Biochemist: The target is large ribosomal subunit protein eL31 from a Thermoproteota archaeon: MSVVAKIVREFVFRIGTTVRVKYPRKKRAARTAKLIKERVKRHMKLDEAVKVIMHPELNALIWSRGAENPPRTIKVRAEYDEEEGLVKILPAH

The starting binder is a nanobody, numbered sequentially along its chain: QVQLVESGGGLVQAGGSLRLSCAASGSTDSIVKMGWYRQAPGKERELVAAIYRSGRNTYYADSVKGRFTISRDNAKNTVYLQMNSLKPEDTAVYYCAARLRGEYPPYWGQGTQVTVSS

Predicted structure:
């Protein structure tokens, strides 16, 4: 185990209206995933060098009702490993 | 705390090469990432290249991929930016930056001017 703890933050994103107003129906789930990544990086002040990993469970949640009907509100947990330059985004409970 | 000293800037003709150096001193064991930013007149500072402590994770802006290479000399706590095939668009002040574990914002050097003439 690493001696250095990861930096952890949780977010609630209410993005259903934005996604549905701005993007074609078939791209809603993909845009939801992209928007979550962008907002996590912005809120945690992460630059372009940081690699973003969506946990498979979060991706499954976003796509669970198909491309056109992603969740309108989603809670996430972001775990940032500053030593490796990556952030993992997981669903939060 | 960390001090960063850049060197290697200058004037060069398009198609030429320059090698920038950034020597870090002070609490260098806390540095997790070093990188180069640049800022042209009237533009926002942009990240050009970065290298993480392990040396395995590197980043390059799309505008410099294939032309610029970042590297690290662990013995000297120094990072380098080899800039090949330089273009007038690369003209900017280049700043070395270091991110320390658990700290924000990064530490900055004073910058070094790179001017590419056509």
């Amino acid at each position: 185990m690493s001696v250095v703890a990861k930096i952890v933050r949780e977010f609630v994103f209410r993005i259903g209206t934005t996604v549905r107003v701005k993007y074609p129906r078939k791209k809603r789930a993909a845009r939801t995933a992209k928007l979550i990544k962008e907002r996590v990086k912005r809120h945690m002040k992460l630059d372009e060098a940081v690699k973003v990993i969506m946990h498979p469970e979060l991706n499954a949640l976003i796509w669970s009702r198909g491309a056109e009907n992603p969740p309108r509100t989603i809670k996430v947990r972001a775990e940032y490993d500053e030593e490796e330059g990556l952030v993992k985004i997981l669903p939060a409970h | 705390q960390v001090q960063l000293v850049e060197s290697g800037g200058g004037l060069v003709q398009a198609g030429g090469s320059l090698r920038l150096s950034c020597a870090a001193s002070g609490s260098t064991d806390s540095i997790v990432k070093m990188g180069w930013y640049r800022q042209a007149p009237g533009k926002e500072r942009e990240l050009v290249a970065a290298i993480y402590r392990s040396g395995r994770n590197t980043y390059y802006a799309d505008s410099v991929k294939g032309r610029f290479t970042i590297s690290r000399d662990n013995a000297k706590n120094t990072v380098y930016l080899q800039m090949n095939s330089l273009k007038p668009e690369d003209t900017a002040v280049y700043y070395c930056a270091a991110r320390l574990r658990g700290e924000y914002p990064p530490y900055w050097g004073q910058g070094t001017q790179v001017t590419v003439s056509s």

Where do they meet?

Structural biologist: The structures, and every binding outcome drawn from their interfaces, are computed rather than measured. The site centres on two acidic target loops, one carrying Asp47 and Glu48, the other Glu82, Glu83 and Glu84, with Ala49, Val50, Lys51 and Gly85 alongside. All three of the nanobody's CDR loops reach it.

Biochemist: If Arg53Tyr, Asn57Ser and Gly102Ile were the only differences from the start, would predicted binding remain the same?

Structural biologist: No, it would drop sharply, with no reliable pose to inspect. Originally, Arg53 in CDR2 grazes target Glu83, Asn57 hydrogen-bonds to target Lys51 and the Glu84 backbone, and Gly102 in CDR3 bonds through its backbone to target Glu82. Serine may be too short or isoleucine too bulky, but the effects cannot be separated. The start remains the working design.

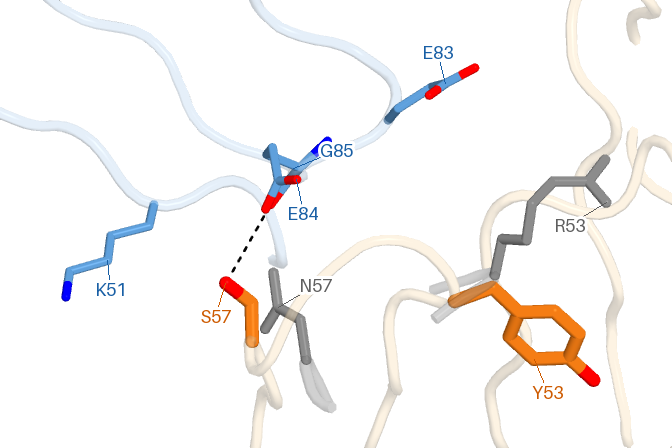
Asn57Ser and Arg53Tyr beside target Lys51, Glu83, Glu84 and Gly85, with old side chains gray, new ones orange and target residues blue. Only one of the repeated predictions is pictured each time, with dashes for its possible hydrogen bonds; the discussion ignores those that don't recur across predictions.

Biochemist: Is Arg53Val alone predicted to be an improvement?

Structural biologist: Yes, and it becomes the working design. Valine packs against target Glu83, which arginine only brushes. Its neighbour Ser54 gains hydrogen bonds to the Glu83 backbone and packs against target Glu84. The compact side chain probably lets CDR2 settle closer.

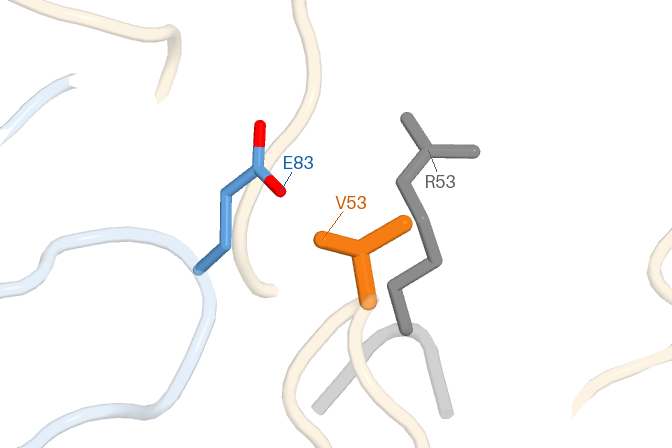
Arg53Val beside target Glu83.

Biochemist: Suppose I claim that Glu103Gln gives a better predicted binder. Do you agree?

Structural biologist: I disagree; it is about equal, and we keep the glutamate. Either residue at this CDR3 position only skims target Glu82, which may be why removing the charge matters little.

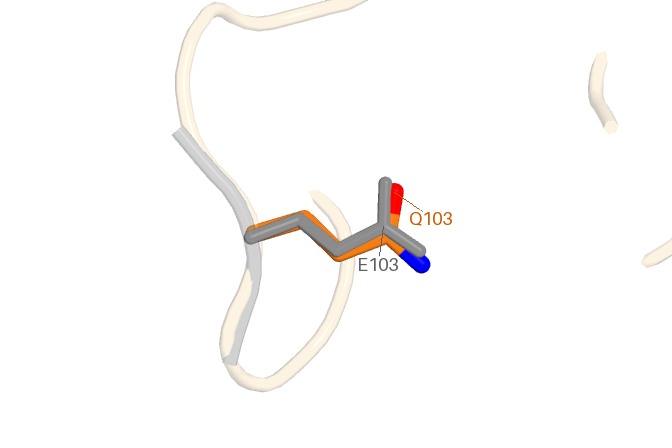
Glu103Gln, with no target residue close enough to be drawn.

Biochemist: Does a design with Ser54His, Thr58Ile and Arg99Leu outperform the working design in predicted binding?

Structural biologist: No, they perform alike, so nothing carries forward. Histidine loses serine's hydrogen bonds to target Glu83 and Glu84, isoleucine loses a faint contact with target Lys51, and leucine in CDR3 loses arginine's bond to the target Lys45 backbone. These losses leave the tie unexplained.

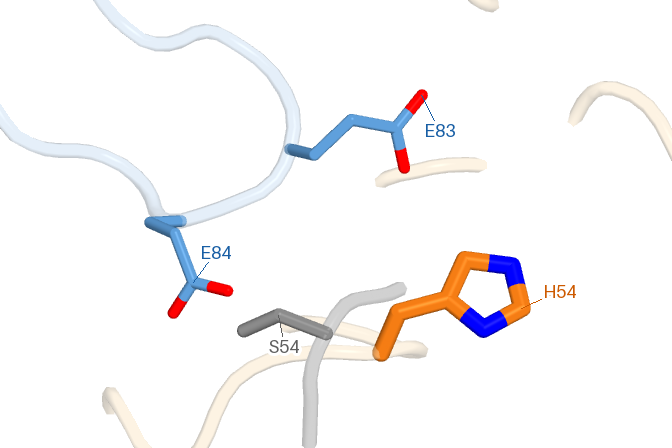
Ser54His beside target Glu83 and Glu84.

Biochemist: With Ser54Leu, Arg56Met and Tyr104Glu, is affinity expected to rise or fall?

Structural biologist: It is expected to fall, so we drop them. Leucine rests against target Glu83 without serine's hydrogen bonds, methionine loses Arg56's salt bridge to target Glu84, and glutamate hardly reaches target Lys45, where Tyr104 packs. Trading polar partners for hydrophobic ones plausibly suits the acidic loop poorly, though any of the three could contribute.

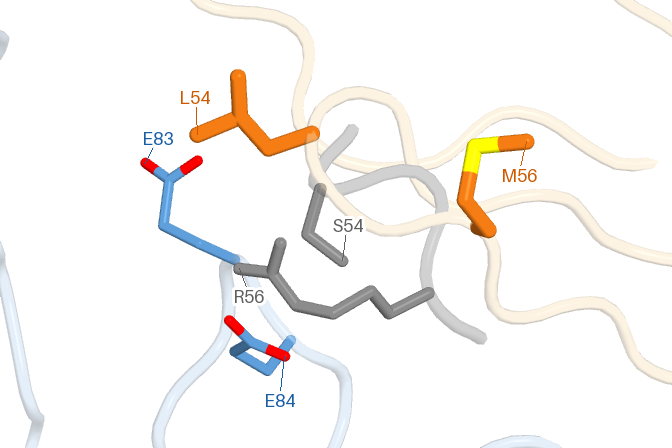
Ser54Leu and Arg56Met beside target Glu83 and Glu84.

Biochemist: I need something at least as good as the working design. Do Lys33Asn, Tyr52Gly and Val53Arg together clear that bar?

Structural biologist: Yes, they match it in the prediction, but do not displace it. In CDR1, asparagine exchanges lysine's salt bridge to target Asp47 for a hydrogen bond to the Ala49 backbone. Glycine gives up tyrosine's broad packing on target Ala49 and Glu83 through Gly85. However, Arg53 now forms a salt bridge to target Glu83, and Arg99 to target Asp47, perhaps compensating.

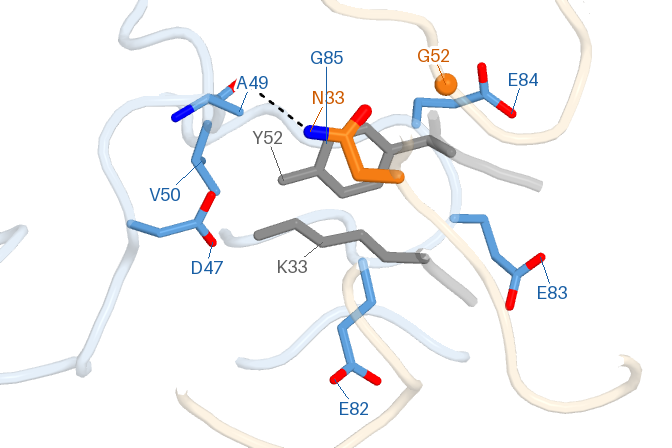
Tyr52Gly and Lys33Asn near target Asp47, Ala49, Glu83, Glu84 and Gly85.

Biochemist: If Tyr59Met were the only difference, would predicted binding hold steady?

Structural biologist: No, it would fall steeply, so tyrosine stays. Its ring, at the end of CDR2, lies against target Glu48 and Ala49. Methionine yields no trustworthy pose, suggesting that a flexible chain cannot substitute for that flat surface.

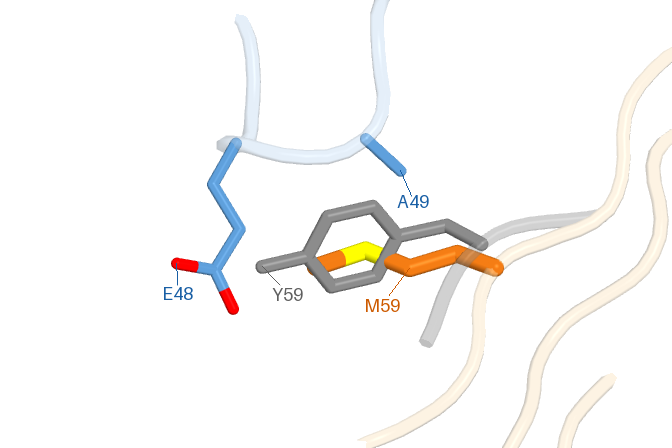
Tyr59Met beside target Glu48 and Ala49.

Biochemist: Is the combination of Lys33Leu, Tyr52Phe and Glu103Gln predicted to improve on the working design?

Structural biologist: Yes, and all three carry forward. Leucine packs against target Asp47 in place of lysine's salt bridge. Phenylalanine keeps the contacts with target Ala49, Glu84 and Gly85, trading Glu83 for Val50, while binder Tyr59 gains a hydrogen bond to target Glu48. Gln103 makes no lasting contact and was neutral alone, so better nonpolar packing at 33 and 52 is a plausible explanation, though neither is isolated.

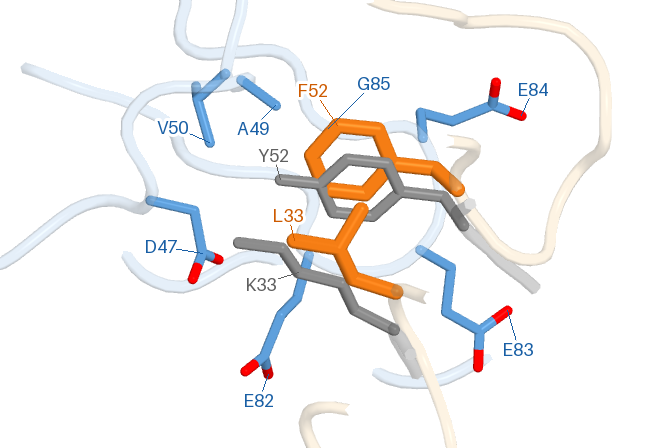
Tyr52Phe and Lys33Leu near target Asp47, Ala49, Val50, Glu84 and Gly85.

Biochemist: My claim is that Pro106Tyr makes a better predicted binder. Agree or disagree?

Structural biologist: I agree, and it joins the working design. Proline at this CDR3 position has no consistent contact, whereas tyrosine packs against target Asp47 and hydrogen-bonds to it. Binder Gln103 also gains a bond to the target Met44 backbone. Those additions apparently outweigh Arg99 losing its links to target Tyr80 and Glu82.

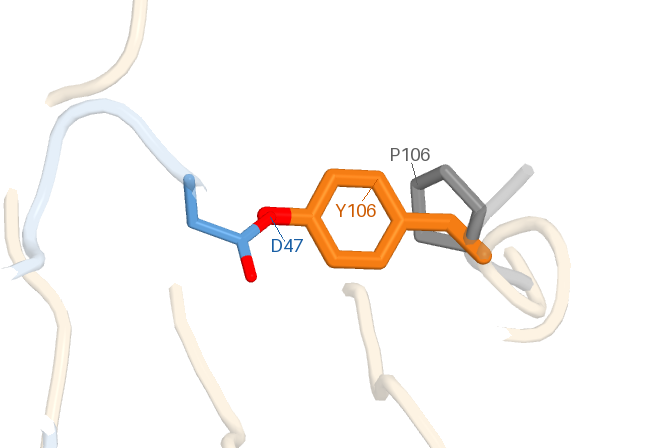
Pro106Tyr beside target Asp47.

Biochemist: Does Arg56Asp outperform that design in the predictions?

Structural biologist: No, it underperforms, and arginine stays. The salt bridge to target Glu84 disappears, as does binder Ser54's hydrogen bond to that glutamate. Aspartate is short and negative, and makes no stable contact. With the earlier methionine design, this suggests that the acidic loop favors a positive partner here.

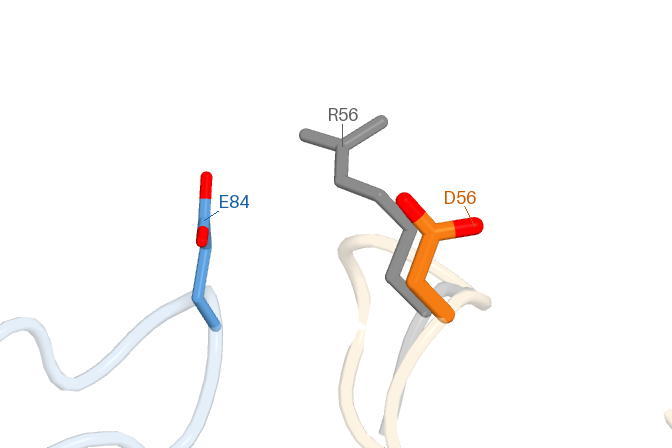
Arg56Asp beside target Glu84.

Biochemist: Do Phe52Tyr, Ser54Asp and Thr58Ser gain or lose predicted affinity?

Structural biologist: They lose a great deal and are discarded. Tyrosine gains a hydrogen bond to target Asp47 but loses Val50, and position 58 still only grazes target Lys51. Aspartate keeps the backbone pairing with target Glu83, but replaces serine's other hydrogen bonds with a negative charge beside Glu84. Repulsion is the likeliest cause, though it is not tested alone.

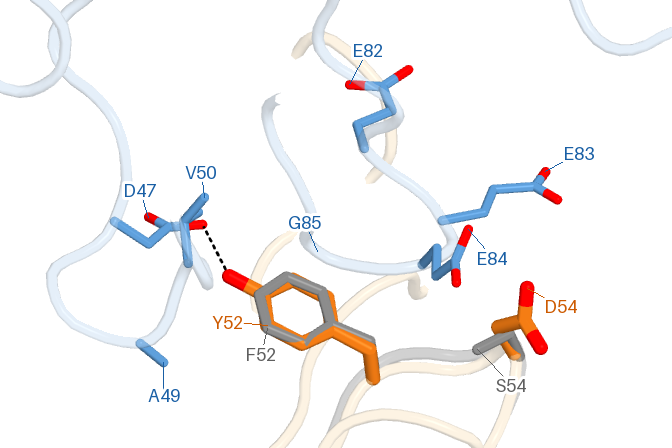
Phe52Tyr and Ser54Asp near target Asp47, Val50, Glu83 and Glu84.

Biochemist: Is Leu33Gly expected to be at least as good as the working design?

Structural biologist: No, it falls short, so leucine stays. Glycine has no side chain to pack against target Asp47. Binder Phe52 also loses target Val50, and binder Tyr59 its hydrogen bond to Glu48, despite some new contacts elsewhere. Leucine's bulk seems to support the surrounding interface.

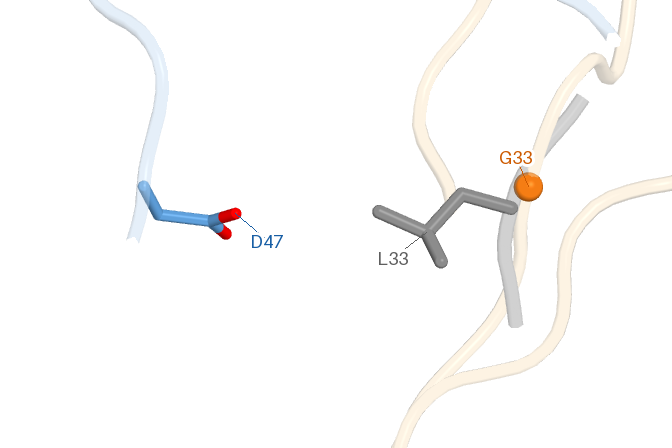
Leu33Gly beside target Asp47.

Biochemist: If Leu33Phe, Val53Gly and Leu100Gln were the only differences, would modelled binding remain the same?

Structural biologist: No, it would decrease, and we keep none. Phenylalanine still packs against target Asp47, and CDR3 position 100 remains at the fringe of target Glu82. Glycine swaps valine's packing on target Glu83 for a backbone hydrogen bond, while binder Tyr59 loses target Glu48. The larger ring or the more flexible loop might disturb the fit.

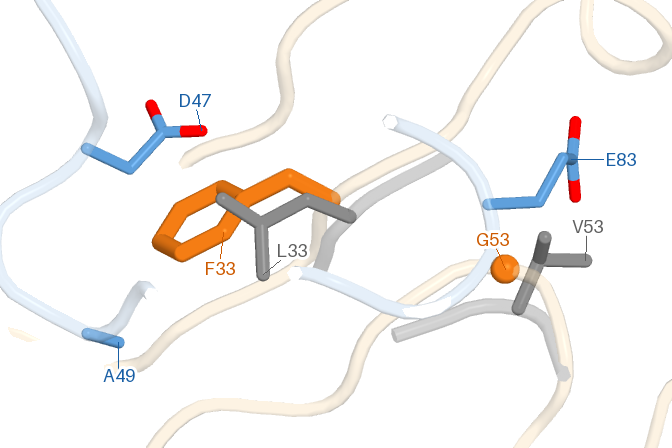
Leu33Phe and Val53Gly near target Asp47, Ala49 and Glu83.

Biochemist: Is Tyr106Asp predicted to be an improvement?

Structural biologist: No, it is a large step backward, so tyrosine stays. Its packing and hydrogen bond with target Asp47 give way to two negative charges close together. Binder Gln103 also loses its bonds to target Met44 and Glu82. Repulsion probably compounds the loss of the ring.

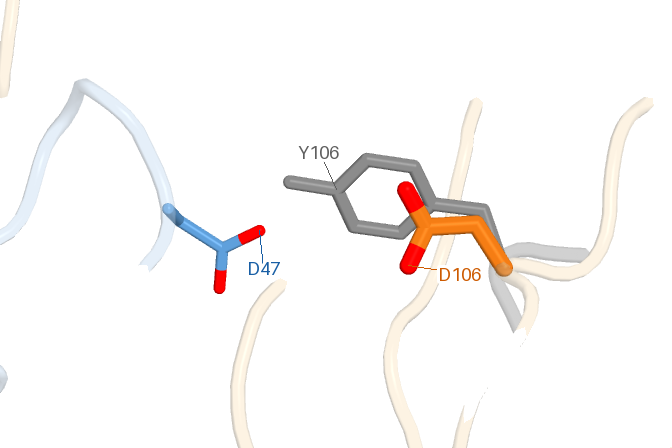
Tyr106Asp beside target Asp47.

Biochemist: Say I claim that Arg99Lys, Leu100Ile and Gly102Asn improve predicted binding. Would you agree?

Structural biologist: I would disagree; it is worse, and the working design stands. Lysine preserves the packing and salt bridge with target Asp47, asparagine preserves the backbone bond to target Glu82, and isoleucine loses only a marginal contact there. Yet binder Gln103 loses both its hydrogen bonds, and framework Leu47 leaves target Ala49. CDR3 may shift, but no single replacement can be blamed.

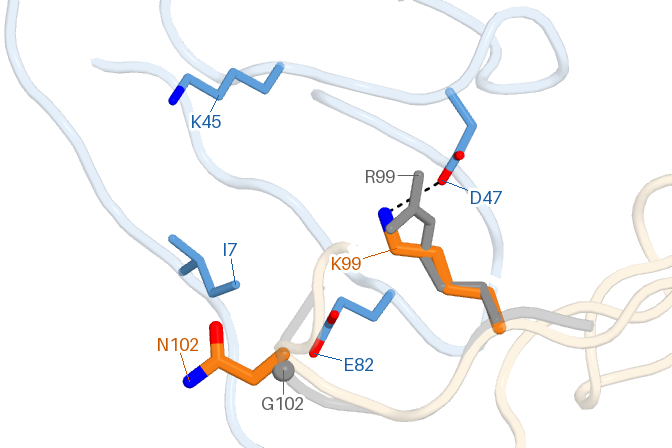
Arg99Lys and Gly102Asn near target Lys45, Asp47 and Glu82.

Biochemist: Does Arg99Asn outperform the working design in predicted binding?

Structural biologist: No, it underperforms, so arginine stays. Asparagine, shorter and neutral, loses both the packing and the salt bridge with target Asp47. Leucine was tolerated here in an earlier combination, when arginine lacked this bridge, so arginine's value probably depends on its surroundings.

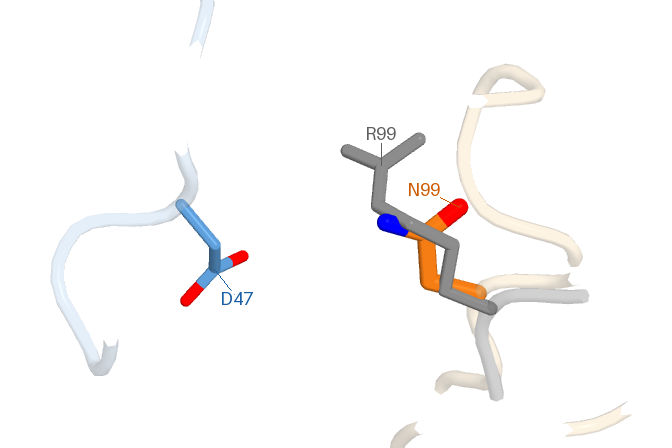
Arg99Asn beside target Asp47.

Biochemist: What happens to predicted affinity with Leu33Thr, Phe52Tyr and Gln103Tyr?

Structural biologist: It falls heavily, and they are set aside. Threonine loses leucine's packing on target Asp47, Tyr52 misses target Val50, and Tyr103 merely brushes target Glu82, without glutamine's bonds to that residue and Met44. Tyr52 served in earlier working designs, so the damage may come from several losses adding up.

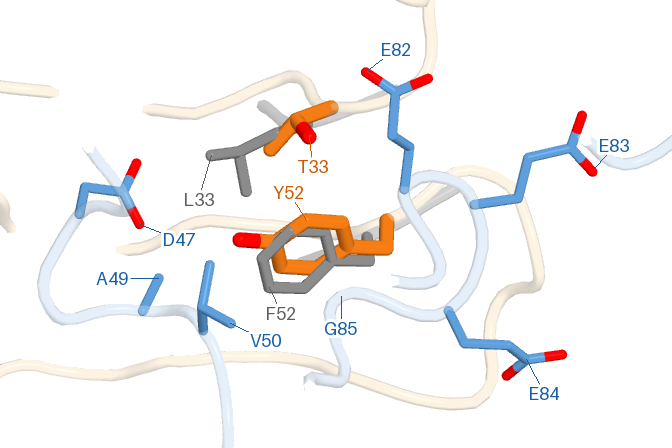
Phe52Tyr and Leu33Thr near target Asp47, Ala49, Val50, Glu84 and Gly85.

Biochemist: Is a design with Phe52Asp, Asn57Ala and Tyr106His predicted to at least match the working design?

Structural biologist: No, it falls far short, with no dependable pose. The replacements remove the ring on target Ala49 and Val50, the amide bonding to target Lys51 and the Glu84 and Gly85 backbone, and the tyrosine on target Asp47. They also add negative charge near an acidic surface. Any of these could matter.

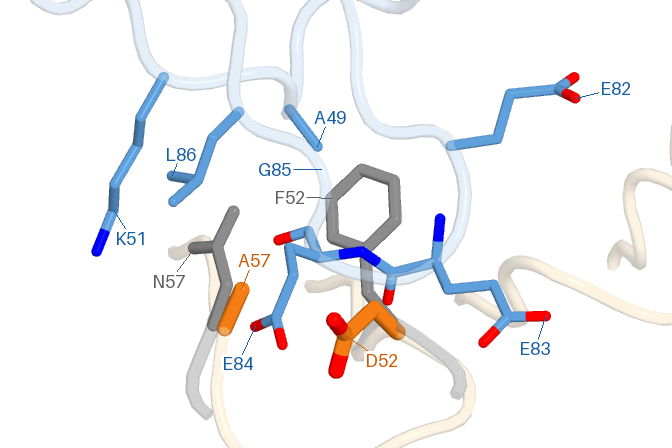
Phe52Asp and Asn57Ala, laid onto the working design's pose, near target Ala49, Lys51, Glu84 and Gly85.

Biochemist: Which design is best overall?

Structural biologist: The one carrying Lys33Leu, Tyr52Phe, Arg53Val, Glu103Gln and Pro106Tyr. It has a confident modelled interface and is predicted to bind far better than the start. Its sequence is: QVQLVESGGGLVQAGGSLRLSCAASGSTDSIVLMGWYRQAPGKERELVAAIFVSGRNTYYADSVKGRFTISRDNAKNTVYLQMNSLKPEDTAVYYCAARLRGQYPYYWGQGTQVTVSS

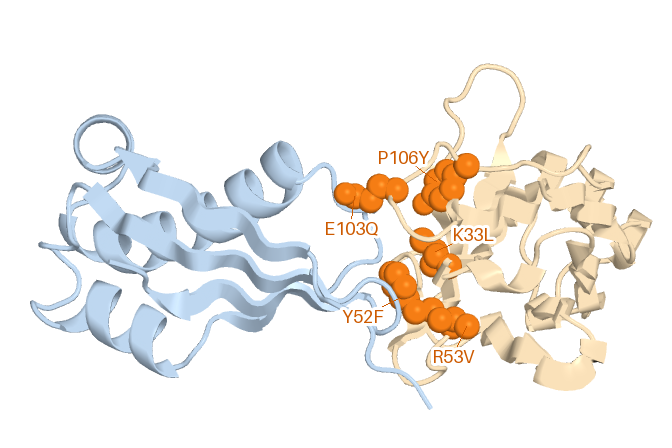
The final complex, with the target pale blue, the binder pale orange and side chains that differ from the start as orange spheres.

Biochemist: So what does this target want from a binder?

Structural biologist: The predictions favor close packing combined with well-placed hydrogen bonds and positive charges. Around target Asp47, they favor leucine at binder position 33, arginine at 99 and tyrosine at 106. Across target Glu48 to Val50, they favor aromatic rings, with tyrosine at 59 and, less certainly, phenylalanine at 52.

Along target Glu82 to Gly85, they favor compact Val53, hydrogen-bonding Ser54 and positive Arg56. Binder Asn57, Arg101, Gly102 and Gln103 supply further polar contacts, though their individual worth in this design is unproven.

The predictions argue against aspartate facing the acidic loops, at 56, 106 and probably 54, and against stripping the side chain from 33 or the ring from 59. Positive charge is not needed everywhere, since the best design gives up Lys33 and Arg53 for nonpolar side chains that pack against those same loops.